The target is a bacterial DUF427 domain-containing protein.

Target sequence: MTEQEHNAHVSPADAPYVAKVGGTVIARSDRAVILQEVSPRKTYPPVIYFPLEDVEQRHLLASDHHSFCPIKGDAGYYSLRTGGETLENAVWFYPDPLPMVAGVKGHVAFYPDRVTVEKV

Starting nanobody (VHH), numbered sequentially along the chain: QVQLVESGGGLVQAGGSLRLSCAASGFTVSRFAMYWYRQAPGKEREWVAAIYPRDGDTEYADSVKGRFTISRDNAKNTVYLQMNSLKPEDTAVYYCYVLLLGRYWGQGTQVTVSA

The two are predicted to dock like this:
């Protein structure tokens, strides 16, 4: 019996990306990276990771939420505040990513059901 | 290797002033958002002030606006909170926080404001 391995690949984006909530730009970068992940059960949609320095940090709030991925490592989270609203734990990152995904170190990602991420 | 050490807390009478310091190591304070938070007994930790990396712009909670000033000294890699016109309601442990993809808090410094 053959199983698809749990793998991930990180590569530089070849275009600028922007992340928005409503009309508010949360991040804009020409240095984003793309994480492509597959597991034994499925291939996940690509995820755009933005360097923290390219995020409008005034919108980020500290969070004690965390999670763990066996091939990516421990994940931390931020919440987003925009227009008087707080989108809890809408941002995640890996402070010390495992070797397979080392390229996401220093970067954050946004949940697409709350944050619009698109090519510029 | 990231470390934040708060100091400057103490006991002060209402109307007085204190200056808190947050000495940082393992990163450059001007490159990341730096925050002061506080936690009064029996209350949730609350945000007080921020200083941002790109333009050094600052932001304050409404309860402290006009009384508190956040600043930084890049040569000393240190962030400050100047607290003027202190009120008993400002009594709390004050924490420094850096937004650096992790859980980087200082140990806290106690501020007590007596009537």
């Amino acid at each position: 019996m053959t199983e698809q391995e749990h793998n991930a690949h990180v590569s530089p984006a070849d275009a600028p990306y922007v992340a928005k909530v409503g009309g508010t730009v949360i991040a804009r970068s020409d240095r984003a990276v793309i994480l492509q992940e597959v597991s034994p059960r499925k291939t996940y949609p690509p995820v755009i990771y933005f360097p923290l320095e390219d995020v409008e940090q005034r919108h980020l709030l500290a969070s004690d939420h965390h999670s763990f991925c066996p091939i990516k490592g421990d994940a931390g989270y931020y919440s987003l505040r925009t227009g008087g609203e707080t989108l809890e734990n809408a941002v995640w990152f890996y402070p010390d990513p495992l070797p397979m995904v080392a390229g996401v170190k220093g970067h954050v990602a946004f949940y697409p059901d709350r944050v619009t991420v698109e090519k510029v | 290797q990231v470390q934040l050490v708060e100091s400057g807390g103490g006991l002060v009478q209402a109307g007085g002033s204190l200056r808190l310091s947050c000495a940082a190591s393992g990163f450059t304070v001007s490159r990341f958002a730096m925050y002061w938070y506080r936690q009064a007994p029996g209350k949730e930790r609350e945000w007080v002030a921020a200083i941002y990396p790109r333009d050094g712009d600052t932001e304050y909670a409404d309860s402290v606006k006009g009384r508190f000033t956040i600043s930084r000294d890049n040569a000393k890699n240190t962030v400050y909170l100047q607290m003027n016109s202190l009120k008993p309601e400002d009594t709390a442990v004050y924490y420094c926080y850096v937004l650096l993809l992790g859980r980087y808090w200082g140990q806290g410094t106690q501020v007590t404001v007596s009537a």

All structures and binding outcomes here are computed predictions, and none comes from an experiment.

The first design makes the substitution L101F in the binder's CDR3, and it scores above the starting nanobody. Leu101 rests against the target's Leu52, Tyr78, Phe93 and Gly106, and its backbone hydrogen-bonds to Tyr78. Phe101 keeps the contacts with Leu52, Phe93 and Gly106 but not those with Tyr78. Elsewhere, binder Phe32 and Leu99 gain packing, while the losses include a hydrogen bond from binder Tyr35 and a salt bridge from binder Glu59. A larger, aromatic side chain probably fills this hydrophobic patch better. This design becomes the current lead.

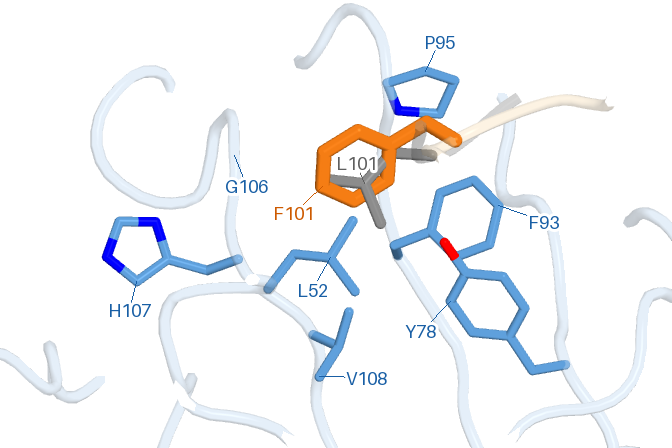
L101F beside target Leu52, Tyr78, Phe93 and Gly106, with the old side chain gray, the new one orange and target residues blue. Dashes in these pictures mark polar contacts in a single prediction; only those that persist from model to model count as bonds in the text.

F32G, in CDR1, is predicted to bind more weakly than the current lead. The Phe32 ring lies across the target's Leu52, Glu53 and Gln57, whereas glycine only grazes Gln57. Binder Ala33 and Pro53 pick up packing against Gln57, but apparently too little to replace the surface that the ring covers. Phe32 stays.

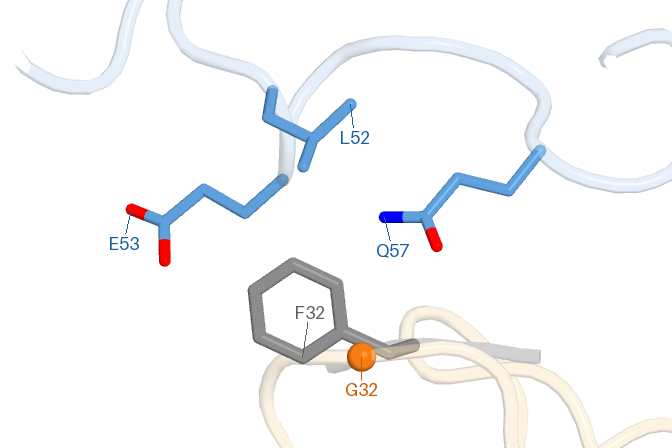
F32G with target Leu52, Glu53 and Gln57.

The next design carries F101I in CDR3, and the predicted effect is strongly negative. Phe101 sits against the target's Leu52, Phe93 and Gly106, but with isoleucine the complex cannot be modelled reliably, so there are no new contacts to compare. Both leucine and phenylalanine are accommodated here, which suggests that hydrophobicity is not enough and that branching next to the backbone may fit poorly.

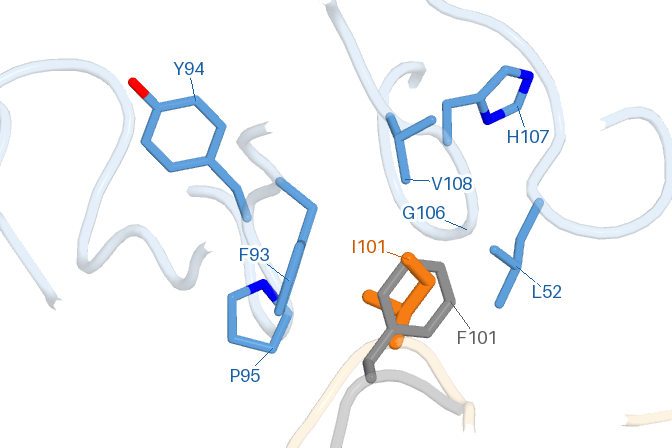
F101I among target Leu52, Phe93, Pro95 and Gly106.

A33T, in CDR1, scores far below the current lead. Ala33 hydrogen-bonds through its backbone to the target's Gln57, and the threonine design has no dependable bound arrangement. Threonine could in principle make the same backbone bond, so a plausible explanation is that its bulkier side chain crowds a place where the two proteins need to approach closely.

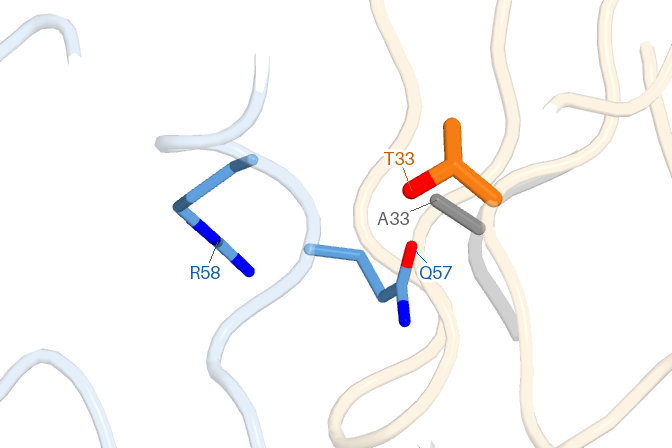
A33T next to target Gln57 and Arg58.

Substituting F101A in CDR3 is expected to reduce affinity sharply. A methyl group replaces the ring that meets the target's Leu52, Phe93 and Gly106, and the prediction no longer settles on a trustworthy complex. Alanine is probably too short to reach across the patch, leaving much of that hydrophobic surface uncovered.

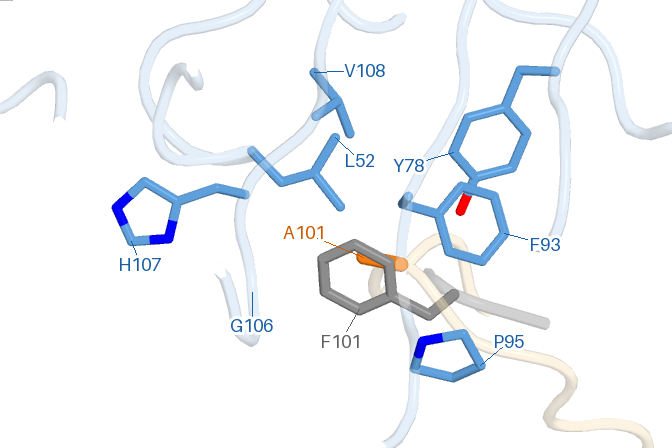
F101A facing target Leu52, Tyr78, Phe93 and Gly106.

With R54N in CDR2, predicted binding is essentially unchanged. Arg54 forms a salt bridge with the target's Glu56, while the shorter, neutral asparagine finds no lasting partner. The bridge therefore seems to contribute little in this setting, as is common for surface charge pairs that must compete with water. The current lead keeps Arg54.

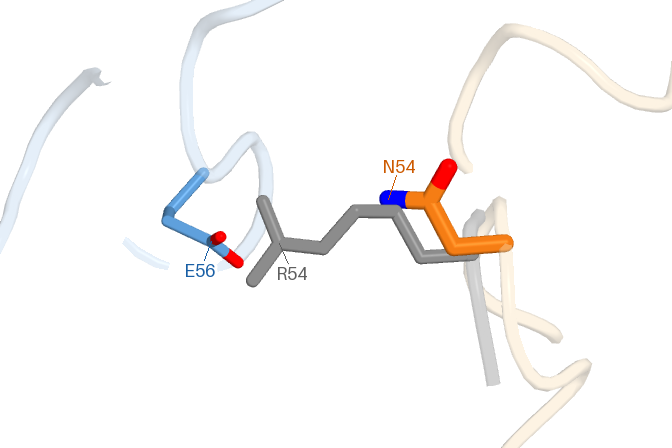
R54N and target Glu56.

Y52E, in CDR2, is predicted to diminish binding greatly. The binder's Tyr52 lies against the target's Arg58, and with glutamate there is no reliable model of the complex. An acid near an arginine might look attractive, but an aromatic ring offers a broad face for the arginine to rest on, and that may matter more than an opposite charge.

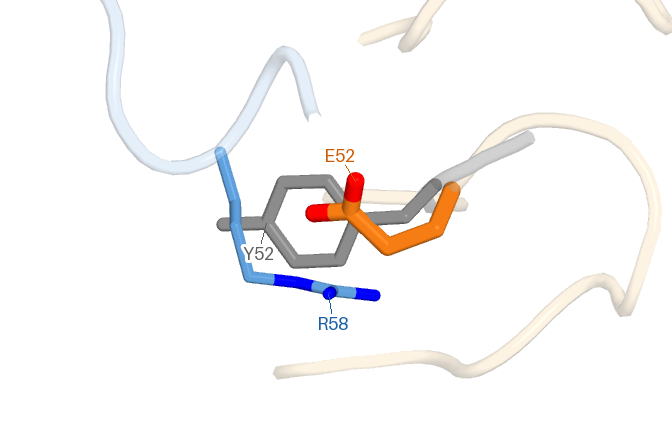
Y52E alongside target Arg58.

The design with Y97I, at the base of CDR3, scores about level with the current lead. Tyr97 only brushes the target's Ala62, and isoleucine makes no persistent contact. Other interactions shift: binder Glu59 regains a salt bridge with target Arg81, binder Pro53 replaces Phe32 against target Gln57, and the backbone hydrogen bond to target Tyr78 passes from Leu100 to Phe101. Position 97 appears to be peripheral, and the substitution is not carried forward.

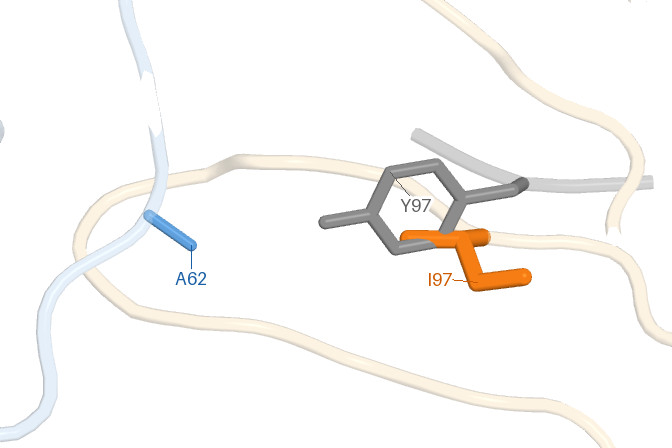
Y97I near target Ala62.

For F32L in CDR1, the predicted effect is neutral. Leucine keeps the contact with the target's Leu52 but gives up those that Phe32 makes with Glu53 and Gln57. The backbone bond to target Tyr78 again moves from binder Leu100 to Phe101. Set beside the glycine result, this suggests that covering Leu52 is the main job of position 32 and that an aliphatic side chain can do it. The current lead retains Phe32.

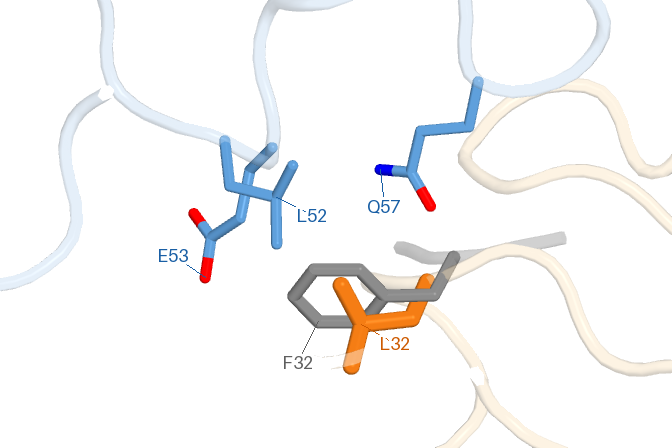
F32L beside target Leu52, Glu53 and Gln57.

R103E reverses a charge in CDR3 and is predicted to bind more tightly. Arg103 packs against the target's Ala62 and forms a salt bridge with Asp64. Glu103 keeps the Ala62 contact and loses the bridge, while binder Leu99 gains packing against target Leu61. That added packing may help, but the contacts do not fully explain why giving up a favorable charge pair pays off. The current lead now carries L101F and R103E.

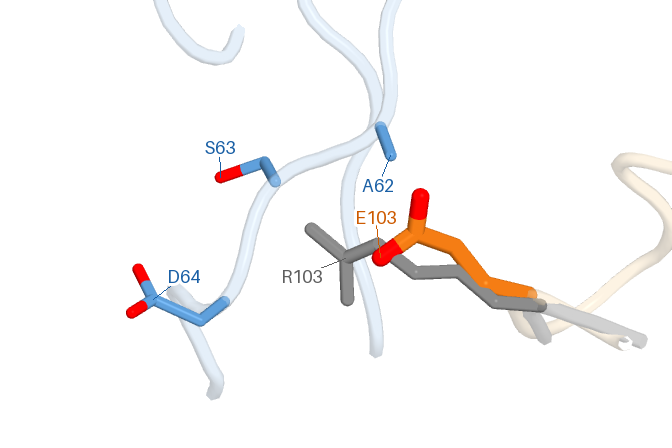
R103E along target Ala62, Ser63 and Asp64.

E103F, at the same CDR3 position, scores below the new lead. Where glutamate touches only the target's Ala62, phenylalanine spreads over Ala62, Ser63 and Asp64, and binder Arg31 adds a backbone hydrogen bond to target Gln57. However, binder Leu99 loses target Leu61, and binder Phe32 loses Gln57. The ring may gain its own contacts at the cost of more useful ones elsewhere. Glu103 remains.

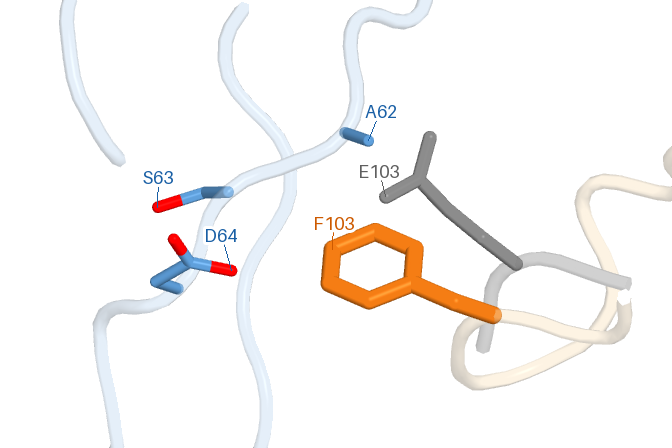
E103F with target Ala62, Ser63 and Asp64.

Introducing L99P in CDR3 has a strongly negative predicted effect. Leu99 nestles among the target's Leu60, Leu61, Ala62 and Tyr78. Proline loses all of that packing and makes only a backbone hydrogen bond to Tyr78. Binder Glu103 also ends up close to the like charge of target Asp64. The lost hydrophobic contact is a likely cause, and proline's restricted backbone may reshape the loop as well.

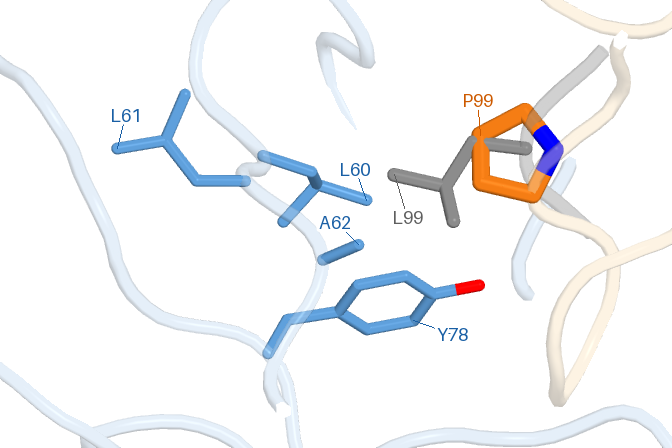
L99P amid target Leu60, Leu61, Ala62 and Tyr78.

Y52I, in CDR2, is expected to reduce affinity by a wide margin. Like tyrosine, isoleucine packs against the target's Arg58, but the salt bridge between binder Asp57 and that arginine disappears. Simply touching Arg58 seems insufficient. The flat tyrosine ring may offer a cation–π interaction and help orient the arginine in a way that a branched aliphatic group cannot.

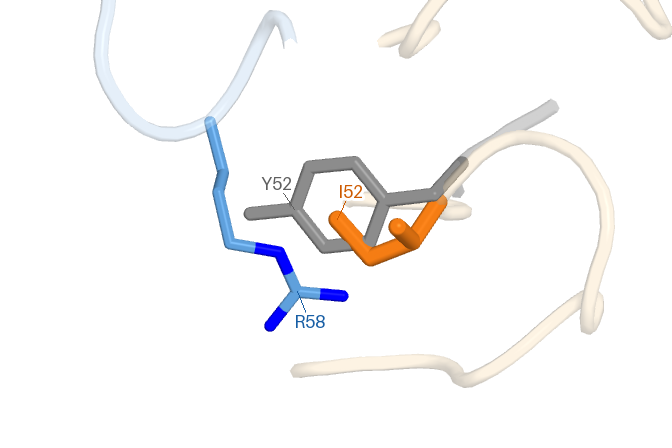
Y52I against target Arg58.

Y52E, now made on the lead that carries Glu103, scores far below that lead. This time a complex is modelled: Glu52 packs against the target's Arg58, as tyrosine does, and also forms a salt bridge with it. Binder Arg54 gains a hydrogen bond to the backbone of target Glu53. These contacts alone do not account for the drop, but every replacement tried here is consistent with a need for the aromatic ring. Tyr52 is kept.

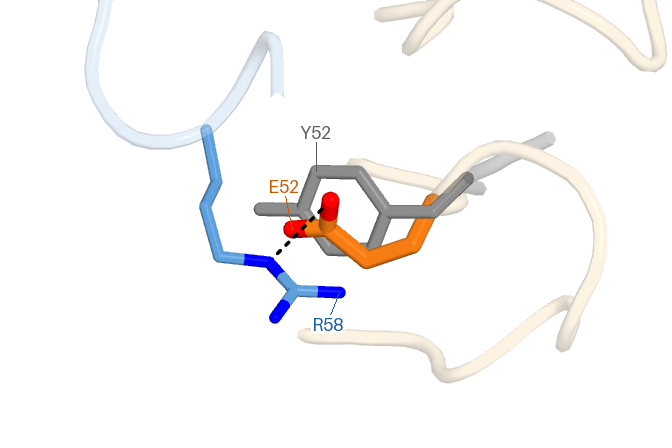
Y52E shown with target Arg58.

P53N, in CDR2, is predicted to boost binding substantially. Pro53 has no stable contact with the target. Asn53 hydrogen-bonds to the target backbone at Glu53, Val55 and Gln57, and also packs against Gln57. Around it, binder Arg54 gains packing and a salt bridge with target Asp54, and binder Arg31 gains a backbone hydrogen bond to Gln57. A small amide that can both donate and accept hydrogen bonds seems well matched to this stretch of exposed main chain, and removing proline may also let the loop settle closer. P53N joins L101F and R103E in the current lead.

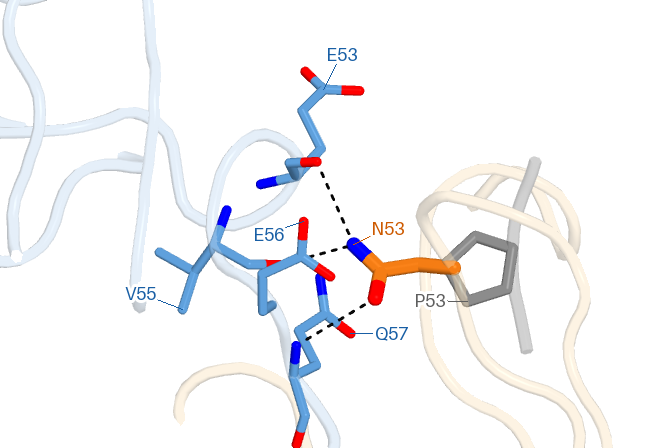
P53N beside target Glu53, Val55, Glu56 and Gln57.

With F101V in CDR3, the design is predicted to bind much more weakly than the current lead. Valine keeps the contact with the target's Phe93 and touches Pro95, but it loses Leu52 and Gly106, which the ring reaches. Binder Arg54 also stops packing against target Asp54. Valine is short and, like isoleucine, branches next to the backbone, so it probably cannot span the patch. Phe101 stays.

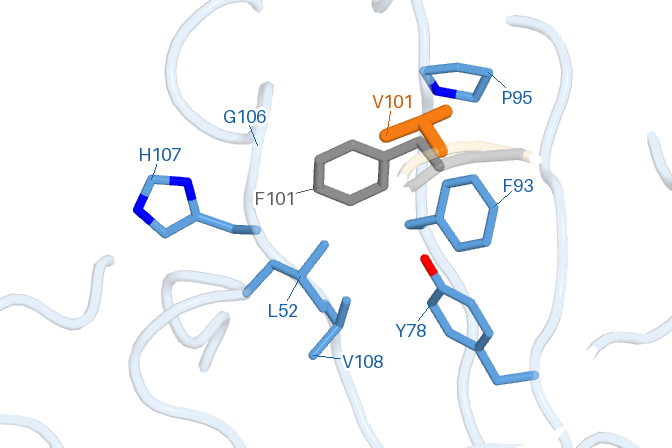
F101V among target Leu52, Phe93, Pro95 and Gly106.

The best design overall combines P53N, L101F and R103E. It scores far above the starting nanobody, and its interface is predicted with confidence.

Final sequence: QVQLVESGGGLVQAGGSLRLSCAASGFTVSRFAMYWYRQAPGKEREWVAAIYNRDGDTEYADSVKGRFTISRDNAKNTVYLQMNSLKPEDTAVYYCYVLLFGEYWGQGTQVTVSA

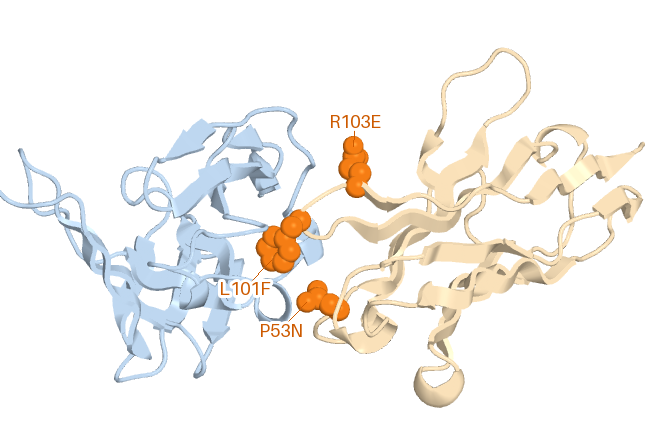
The whole final complex, with the target pale blue, the binder pale orange and the side chains from P53N, L101F and R103E as orange spheres.

The predictions favor a binder that pairs hydrophobic packing from CDR3 with polar recognition from CDR2. In CDR3, position 101 does best with phenylalanine, which spans the target's Leu52, Phe93 and Gly106, and leucine is a workable second choice. Binder Leu99 covers target Leu60, Leu61, Ala62 and Tyr78, while the neighboring binder backbone hydrogen-bonds to Tyr78. At position 103, glutamate is favored over arginine and phenylalanine, although the reason is uncertain.

In CDR2, the favored residues are asparagine at position 53, bonding to the target backbone at Glu53, Val55 and Gln57, and tyrosine at position 52, lying against target Arg58. That arginine also pairs with binder Asp55 and Asp57. In CDR1, position 32 calls for a sizeable hydrophobic side chain over target Leu52, either phenylalanine or leucine, and position 33 does better with alanine than with threonine beside target Gln57. Binder positions 54 and 97 each tolerate the one replacement tried, though the result at 54 predates Asn53 and the added contacts with target Asp54.

The predictions argue against short or β-branched residues at binder position 101, proline at 99, glycine at 32, threonine at 33, and glutamate or isoleucine at 52. They also caution against choosing a side chain just because it can form a salt bridge: on this surface, well-fitted packing and hydrogen bonds to the target backbone appear to be better guides to predicted affinity.